The target was the flagellar protein FlbD from Lachnospiraceae, or possibly one domain of it, and the binder was a nanobody. The site on FlbD combined a largely nonpolar helical face with a neighbouring short helix and strand.

Target sequence: MIELIRLNGECLYVSYLQILSVEKIPETKVKLTTGDYYIVKNTLEDIEDQIKRFLHDVLLSGKVAVSDDGCE

Starting nanobody: QVQLVESGGGLVQAGGSLRLSCAASGYLSRNATMGWFRQAPGKEREGVAAMALILDIPLYADSVKGRFTISRDKGKNTVYLQMDSLKPEDTATYYCAALTLSGDGTLYYHWGQGTQVTVSS

Modelled complex:
């Protein structure tokens, strides 16, 4: 999960895979696959570090989740 | 639907180099993660390197840091794994994988067929 801090100080947790785009304007705008977006206090570097940590824990920590591709 | 095809495997002497390629055909979301896993006979499949495509974030297992480099070609849905300073313990079948999120929030791995890498001493 990625921790985002909205401008009002509220914490919001999103899955990395729900993030569609991240823009700097002049605060950080995070757009989700749902069509929602949030203006957050997080820097781009902070978001990148959180994504890196999450993916390292999920993909590289020694467990492998294997599932069938449900598409033909 | 996405299909992944690996290439570039082969036999190489220790200390040598290989470059693997993984071409994705079909639809792949720009926020997917693509990566490489490997599996030696009788062992569990393990993650080697990955790239989060949203920001081109590279990740490496500790065992390959400094020796392997993941990259991609944005004009093509292709990721590469440059493997340098190869060791016999790097011998395995290397699988390309894509991690995606389904509409119901389920995480899916899409796997390639695998390409064999053999490093002789």
């Amino acid at each position: 999960m990625i921790e985002l801090i909205r401008l009002n100080g509220e914490c919001l947790y999103v899955s990395y895979l729900q993030i569609l785009s991240v823009e700097k304007i002049p605060e950080t705008k995070v757009k989700l696959t749902t069509g929602d977006y949030y203006i957050v206090k997080n820097t781009l570097e902070d978001i990148e570090d959180q994504i890196k940590r999450f993916l390292h824990d999920v993909l590289l920590s020694g467990k492998v989740a294997v599932s069938d591709d449900g598409c033909e | 639907q996405v299909q992944l095809v690996e290439s570039g495997g082969g036999l190489v002497q220790a200390g040598g180099s290989l470059r693997l390629s993984c071409a994705a055909s079909g639809y792949l979301s720009r926020n997917a993660t693509m990566g490489w896993f490997r599996q030696a006979p009788g062992k569990e499949r393990e993650g080697v390197a990955a790239m989060a495509l949203i920001l081109d974030i590279p990740l490496y297992a500790d065992s390959v840091k400094g020796r392997f480099t993941i990259s991609r070609d944005k004009g093509k849905n292709t990721v590469y794994l440059q493997m340098d300073s190869l060791k016999p313990e790097d011998t395995a079948t290397y699988y390309c994988a894509a991690l995606t999120l389904s509409g119901d929030g389920t995480l899916y791995y899409h796997w390639g067929q695998g390409t064999q890498v053999t490093v002789s001493s």

Residues are numbered sequentially along each chain, without an antibody numbering scheme. All structures and outcomes described here came from computational prediction and scoring of the interface, and none was measured.

At the start, the binder's Arg30, Asn31 and Thr33 in CDR1 hydrogen-bonded to the target stretch from Tyr16 to Leu20. CDR2 lay along the target helix bearing Glu48, Ile51, Lys52 and Leu55, while CDR3 reached target Leu17 and Leu59. Each round made swaps in the template, the best design up to that point.

Round 1 combined A50L in CDR2 with H110R in CDR3, and predicted affinity was essentially unchanged. The binder's Ala50 had only grazed target Leu59, whereas leucine lay against target Leu55, Val58 and Leu59. Position 110 made no lasting contact either way. The pose shifted and the binder's Leu59 left target Lys52, so gains and losses may have cancelled. The template stayed.

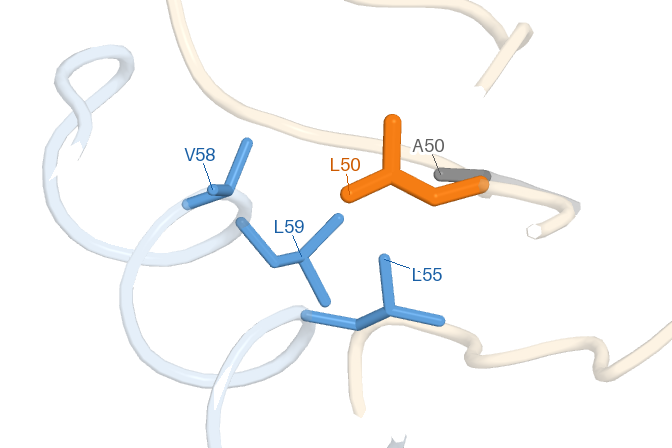
A50L beside target Leu55, Val58 and Leu59, with the old side chain gray, the new one orange and the target's residues blue. The close-ups each come from a single predicted structure, whose polar contacts are dashed; the text goes by what most predictions agree on, which may be fewer bonds.

In round 2, the CDR3 swaps L99F and Y108E left the design about level by the score. The binder's Leu99 had rested on target Leu59, and Tyr108 had no steady partner. The variant could not be placed reliably, leaving its contacts unknown, and neither swap was kept.

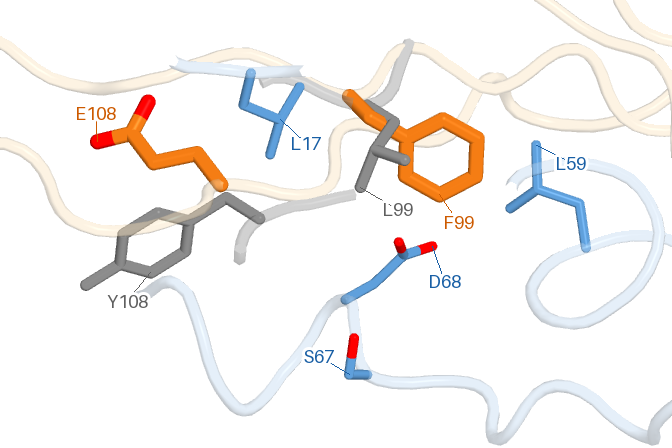
L99F and Y108E with target Leu17, Leu59, Ser67 and Asp68.

R30S, I57P and L101R, in round 3, were predicted to bind worse. The binder's Arg30 had bonded to the backbone of target Leu20, Ile57 had lain on target Glu48, Ile51 and Lys52, and Leu101 had covered target Leu17. With all three loops altered and no dependable pose, the cause could not be assigned.

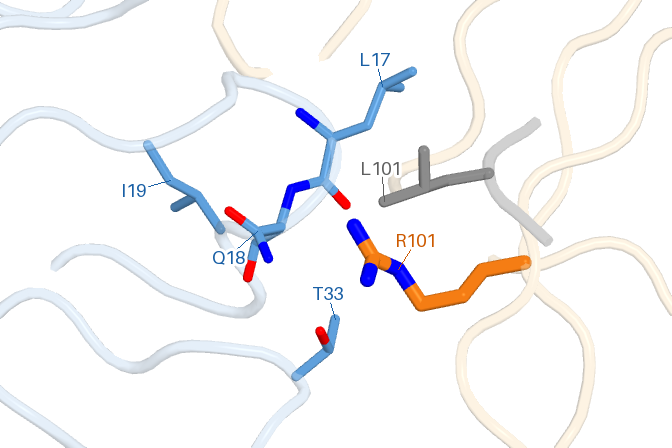
L101R, laid onto the earlier design's pose, near target Leu17, Gln18, Ile19 and Thr33.

Round 4 repeated R30S and I57P alongside L99N and L101A, and predicted affinity decreased. The pose was uncertain, but asparagine and alanine offered less nonpolar surface than the leucines that had met target Leu59 and Leu17. The swaps shared with round 3 could equally have been responsible.

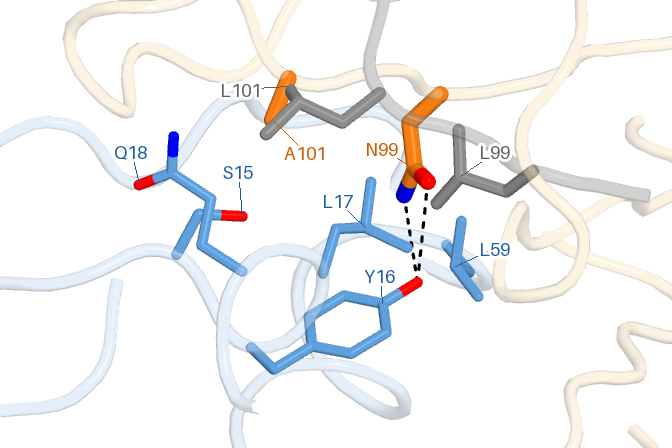
L101A and L99N near target Tyr16, Leu17, Gln18 and Leu59.

Round 5 introduced P58T and L59G in CDR2, and the design was superior by the score. The binder's Pro58 had scarcely reached target Lys52, whereas Thr58 hydrogen-bonded to it through its backbone. Gly59 gave up leucine's contacts with target Lys52 and Leu55, only brushing Leu55 and Leu60. The pose shifted, and the binder's Asp62 bonded to target His56. Removing a proline ring and a bulky side chain may have let the backbone settle against the helix. Both swaps entered the template.

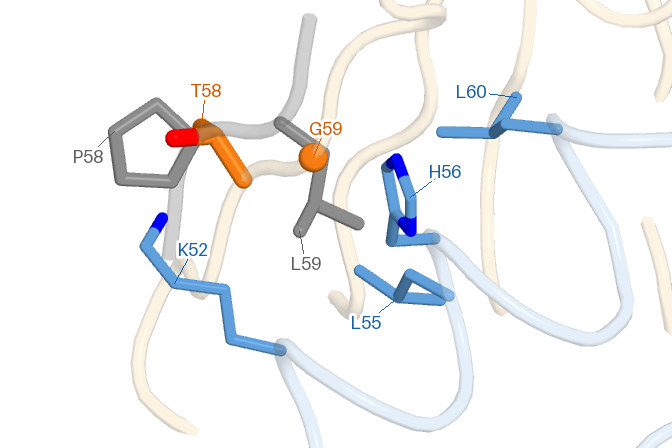
L59G and P58T beside target Lys52, Leu55, His56 and Leu60.

With N31W, T33V, A52R and T58Q, round 6 was inferior by the score. In the template, Asn31 had bonded to the backbone of target Leu17 and Ile19, Thr33 and Ala52 had met target Tyr16, and Thr58 had bonded to target Lys52. No reliable pose emerged, though tryptophan and arginine plausibly crowded places that had held small residues.

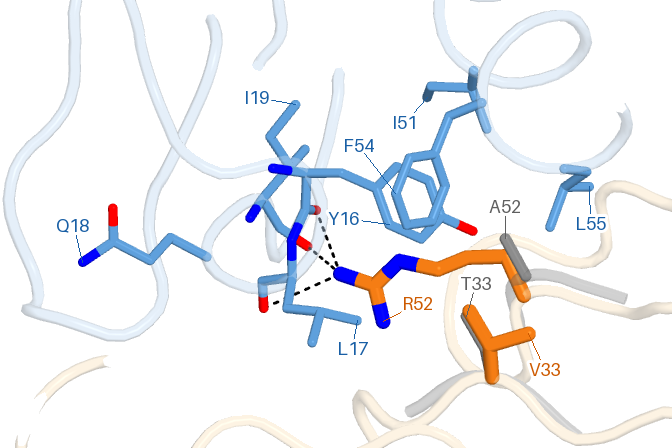
A52R and T33V among target Tyr16, Leu17, Ile19, Ile51, Phe54 and Leu55.

Round 7 paired G59L with L99D, and predicted affinity decreased sharply. Leucine restored bulk where glycine had skimmed the helix, and aspartate put a charge where the binder had touched target Leu59. Either could have been costly, but the predicted placement was too uncertain to tell.

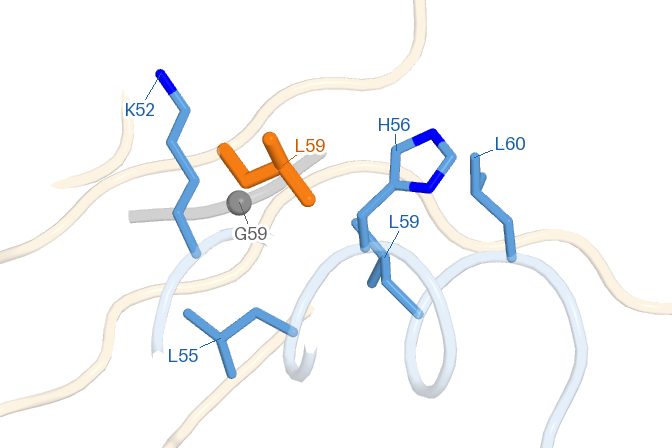
G59L near target Lys52, Leu55, His56, Leu59 and Leu60.

I54R, T58P, G59L and L99M made up round 8, which was predicted to bind far worse. The swaps undid round 5 and put a charged side chain where the binder's Ile54 had nestled against target Ile19 and Leu20. That looked a poor chemical match, although there was no trustworthy pose to confirm it.

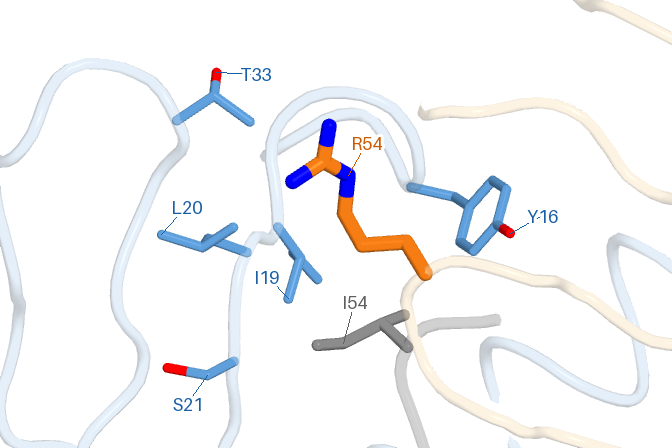
I54R near target Tyr16, Ile19, Leu20, Ser21 and Thr33.

In round 9, N31L and L101Q decreased predicted affinity. The binder's Leu31 lost steady contact with the target, where asparagine had bonded to the backbone of Leu17 and Ile19. Leucine is similar in size but has no amide to make such bonds. The binder's Gln101 still touched target Leu17 but no longer Gln18, so both swaps may have contributed.

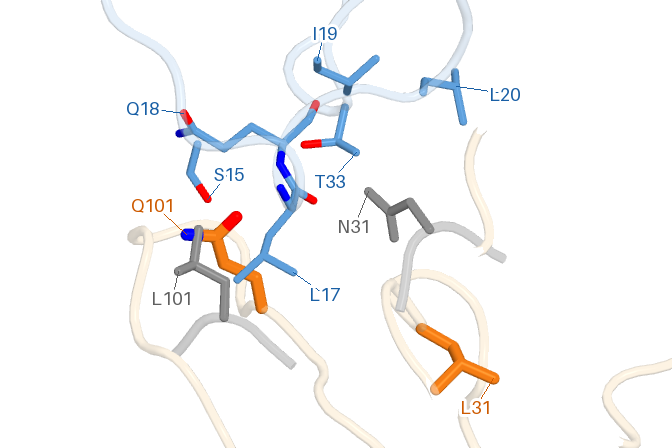
L101Q and N31L beside target Leu17, Gln18, Ile19 and Leu20.

Round 10 tested L55I, T58L and L101W, and the result was far inferior by the score. The binder's Leu55 had touched target Leu44, Thr58 had bonded to target Lys52, and Leu101 had lain over target Leu17 and Gln18. Tryptophan may have been too large there, but without a credible pose this remained conjecture.

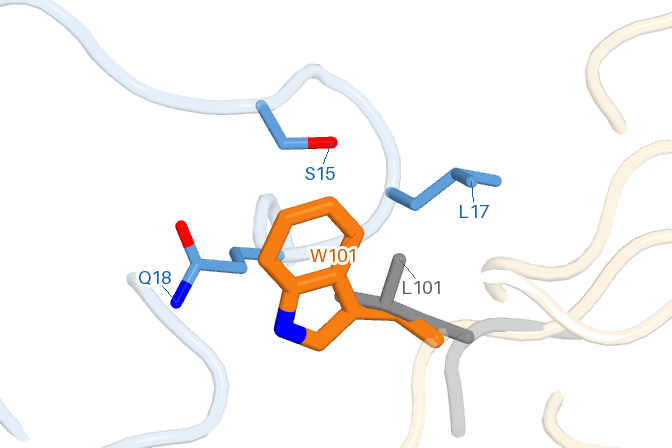
L101W near target Ser15, Leu17 and Gln18.

For round 11 the swaps were I54R, D56G, T58P and G59L, and predicted affinity fell steeply. The binder's Asp56 had no regular partner, and the variant's placement was unresolved. The other swaps recurred from round 8, suggesting that the trouble lay in the arginine, the reversal of round 5, or both.

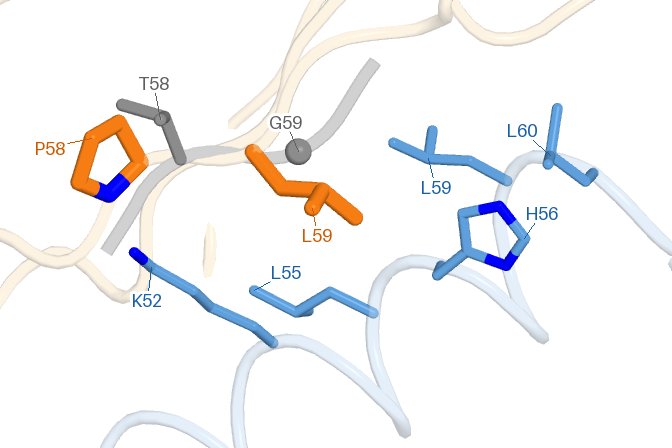
G59L and T58P near target Lys52, Leu55, His56, Leu59 and Leu60.

Round 12 brought T33V, I54L and Y109W, and the design was predicted to bind better. At binder position 33 in CDR1, valine traded a hydrogen bond to target Tyr16 for nonpolar contact with Tyr16 and target Leu55. The binder's Leu54 kept isoleucine's partners, target Ile19 and Leu20, and added both side-chain contact and a backbone hydrogen bond with Tyr16. In CDR3, Trp109 rested on target Val58, where tyrosine had only grazed target Leu59.

Elsewhere, the binder's framework Gly47 formed a backbone-to-backbone bond with target Leu59, while Asp62 lost its bond to target His56. A closer fit around Tyr16 and the helix was a plausible explanation, though no swap was tested alone. All three joined the template.

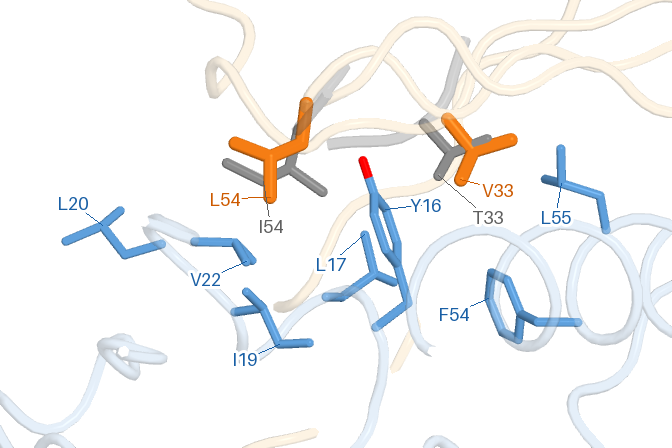
I54L and T33V among target Tyr16, Leu17, Ile19, Leu20, Phe54 and Leu55.

N31D, V33S, I57Y and L99F followed in round 13, and predicted affinity decreased greatly. The binder's Asp31 touched target Leu17 but lost asparagine's hydrogen bonds, perhaps because a carboxylate cannot donate to backbone carbonyls. Ser33 bonded to target Tyr16 at the expense of valine's nonpolar contacts. Tyr57 kept target Glu48 and Ile51 but lost Lys52 and Leu55, and Phe99 met target Val58 instead of Leu17. The backbone bonds from binder positions 53 and 54 to Tyr16 also disappeared.

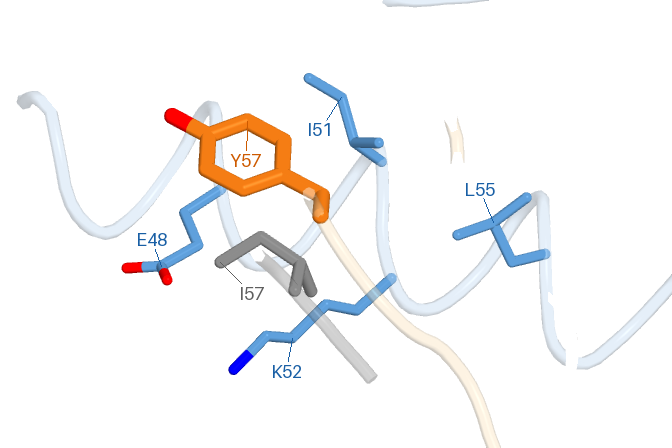
I57Y beside target Glu48, Ile51, Lys52 and Leu55.

Round 14, with N31F and G59V, was far inferior by the score. The binder's Phe31 kept its backbone bond to target Tyr16 and touched Leu20, but lost the bonds to Leu17 and Ile19. Its Val59 pressed on target Lys52, Leu55 and Leu59, while the backbone bonds made by binder Gly47 and Thr58 vanished. Added nonpolar contact apparently could not repay the lost hydrogen bonds.

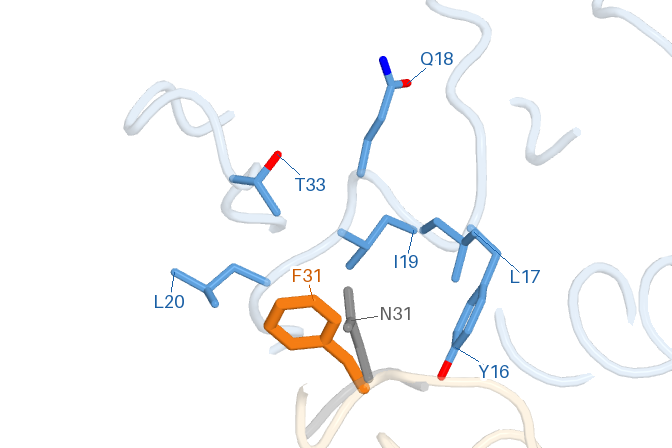
N31F beside target Tyr16, Leu17, Gln18, Ile19 and Leu20.

Round 15 combined I57V with the CDR3 swaps T100W, T106R and L107P, and predicted affinity increased. The binder's smaller Val57 kept target Glu48, Ile51 and Lys52 but released target Leu55, and the binder's own Leu55 gained contact with Glu48. Trp100 only brushed target Leu17, as threonine had, and position 106 still had no steady partner. Pro107 gave up leucine's contact with target Val64 and grazed Leu17. These contacts did not clearly explain the gain. All four swaps passed into the template.

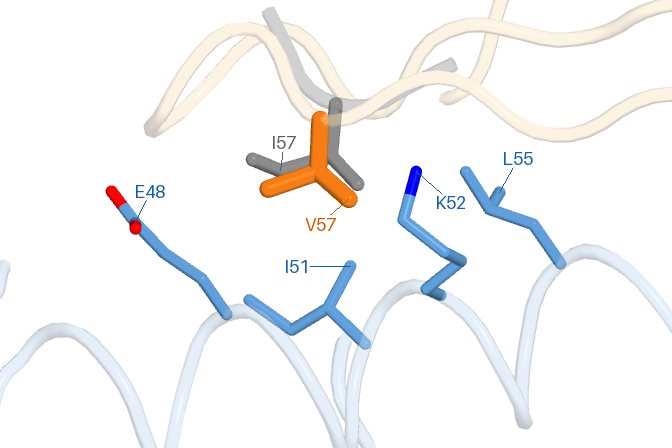
I57V beside target Glu48, Ile51, Lys52 and Leu55.

In round 16, R30W and L101Y were predicted to bind much worse. The binder's Trp30 leaned on target Leu20, which arginine had by then only skimmed, while its Leu54 lost target Leu20 and Ser21. Tyr101 kept target Leu17 but lost Gln18. The tryptophan may have displaced a useful CDR2 contact, though the tyrosine could also have been costly.

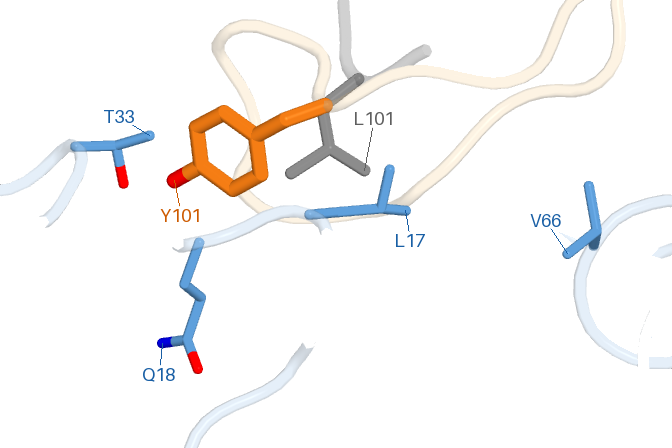
L101Y near target Leu17, Gln18, Thr33 and Val66.

R30H, L55I and L99W, in round 17, proved inferior by the score. The binder's His30 touched target Leu20 and bonded to its backbone, and Ile55 added target Ile51 to Glu48. Trp99 extended from target Leu17 to Phe54, Val58 and Leu59. However, the binder's Leu54 again lost target Leu20 and Ser21, and Ala50 moved from target Leu59 to Leu60. Richer contacts at the swapped positions seemed to come at the cost of fit elsewhere.

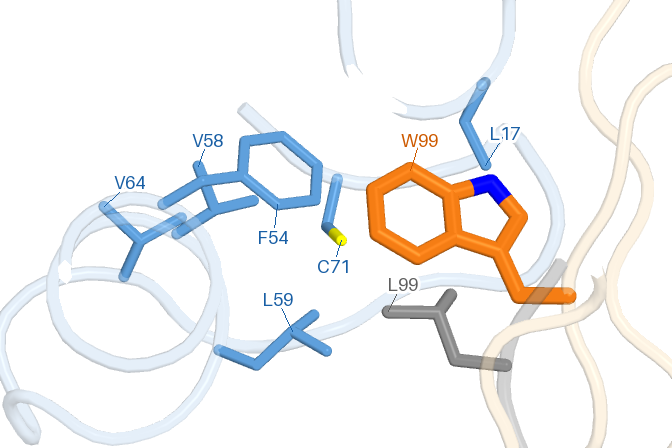
L99W among target Leu17, Phe54, Val58, Leu59 and Val64.

Round 18 made A50V, L53S and V57I in CDR2, and predicted affinity decreased. The binder's Val50 added target Leu55 to alanine's contact with target Leu59, and Ile57 also reached Leu55. Ser53 only grazed target Tyr16, losing leucine's backbone bond, and the bond from binder Thr58 to target Lys52 went too. The extra bulk may have nudged the loop away from these bonds, or serine may have supported it less well.

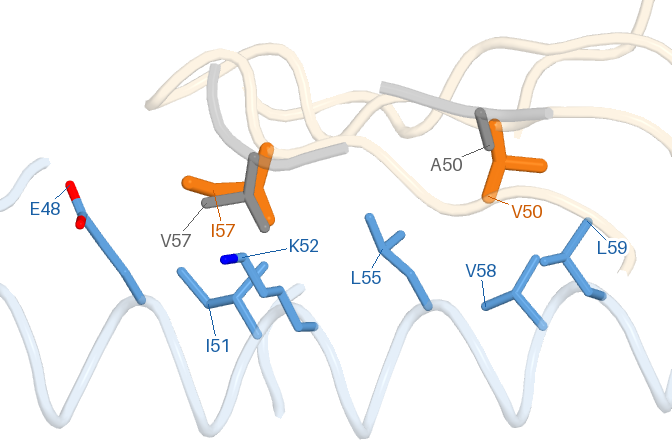
V57I and A50V beside target Glu48, Ile51, Lys52, Leu55, Val58 and Leu59.

The best design overall was the template from round 15, carrying T33V, I54L, I57V, P58T, L59G, T100W, T106R, L107P and Y109W. It was predicted to bind far better than the starting nanobody, and its interface was modelled with confidence.

Final nanobody: QVQLVESGGGLVQAGGSLRLSCAASGYLSRNAVMGWFRQAPGKEREGVAAMALLLDVTGYADSVKGRFTISRDKGKNTVYLQMDSLKPEDTATYYCAALWLSGDGRPYWHWGQGTQVTVSS

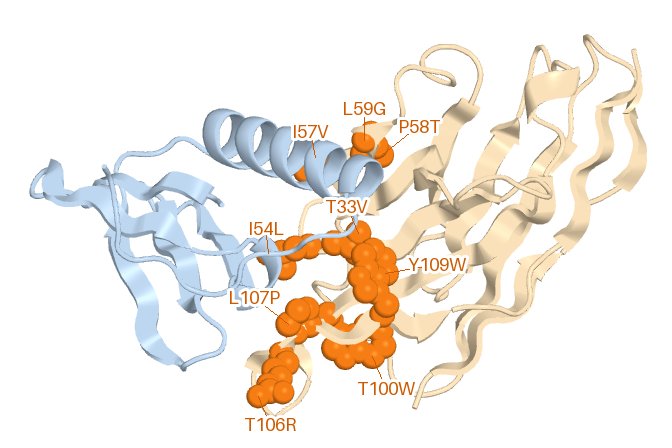
The whole final complex, with the target pale blue, the binder pale orange and the side chains that differ from the start as orange spheres.

The predictions favored a binder that surrounded target Tyr16 with backbone hydrogen bonds and modest nonpolar side chains. Binder positions 31, 53 and 54 supplied the bonds, while Val33, Ala52 and Leu54 supplied the nonpolar contact, with Leu54 extending to target Ile19, Leu20 and Ser21. Asparagine was preferred at position 31, where it also bonded to the backbone of target Leu17 and Ile19. Every design that replaced it scored lower, though always alongside other swaps.

Along the target helix, the predictions favored compact binder residues: Val57 against Glu48, Ile51 and Lys52, and Ala50 and Gly59 near Leu55 and Leu59. Their small size may have left room for the backbone bonds from binder Thr58 to target Lys52 and from binder Gly47 to target Leu59. In CDR3, leucines at 99 and 101 suited target Leu17, and Trp109 covered target Val58. The changes to avoid, as far as combined swaps could show, were a charge at binder position 54, a side chain restored at 59, replacement of Leu101, and bulk that gained local contact while displacing the backbone bonds or Leu54.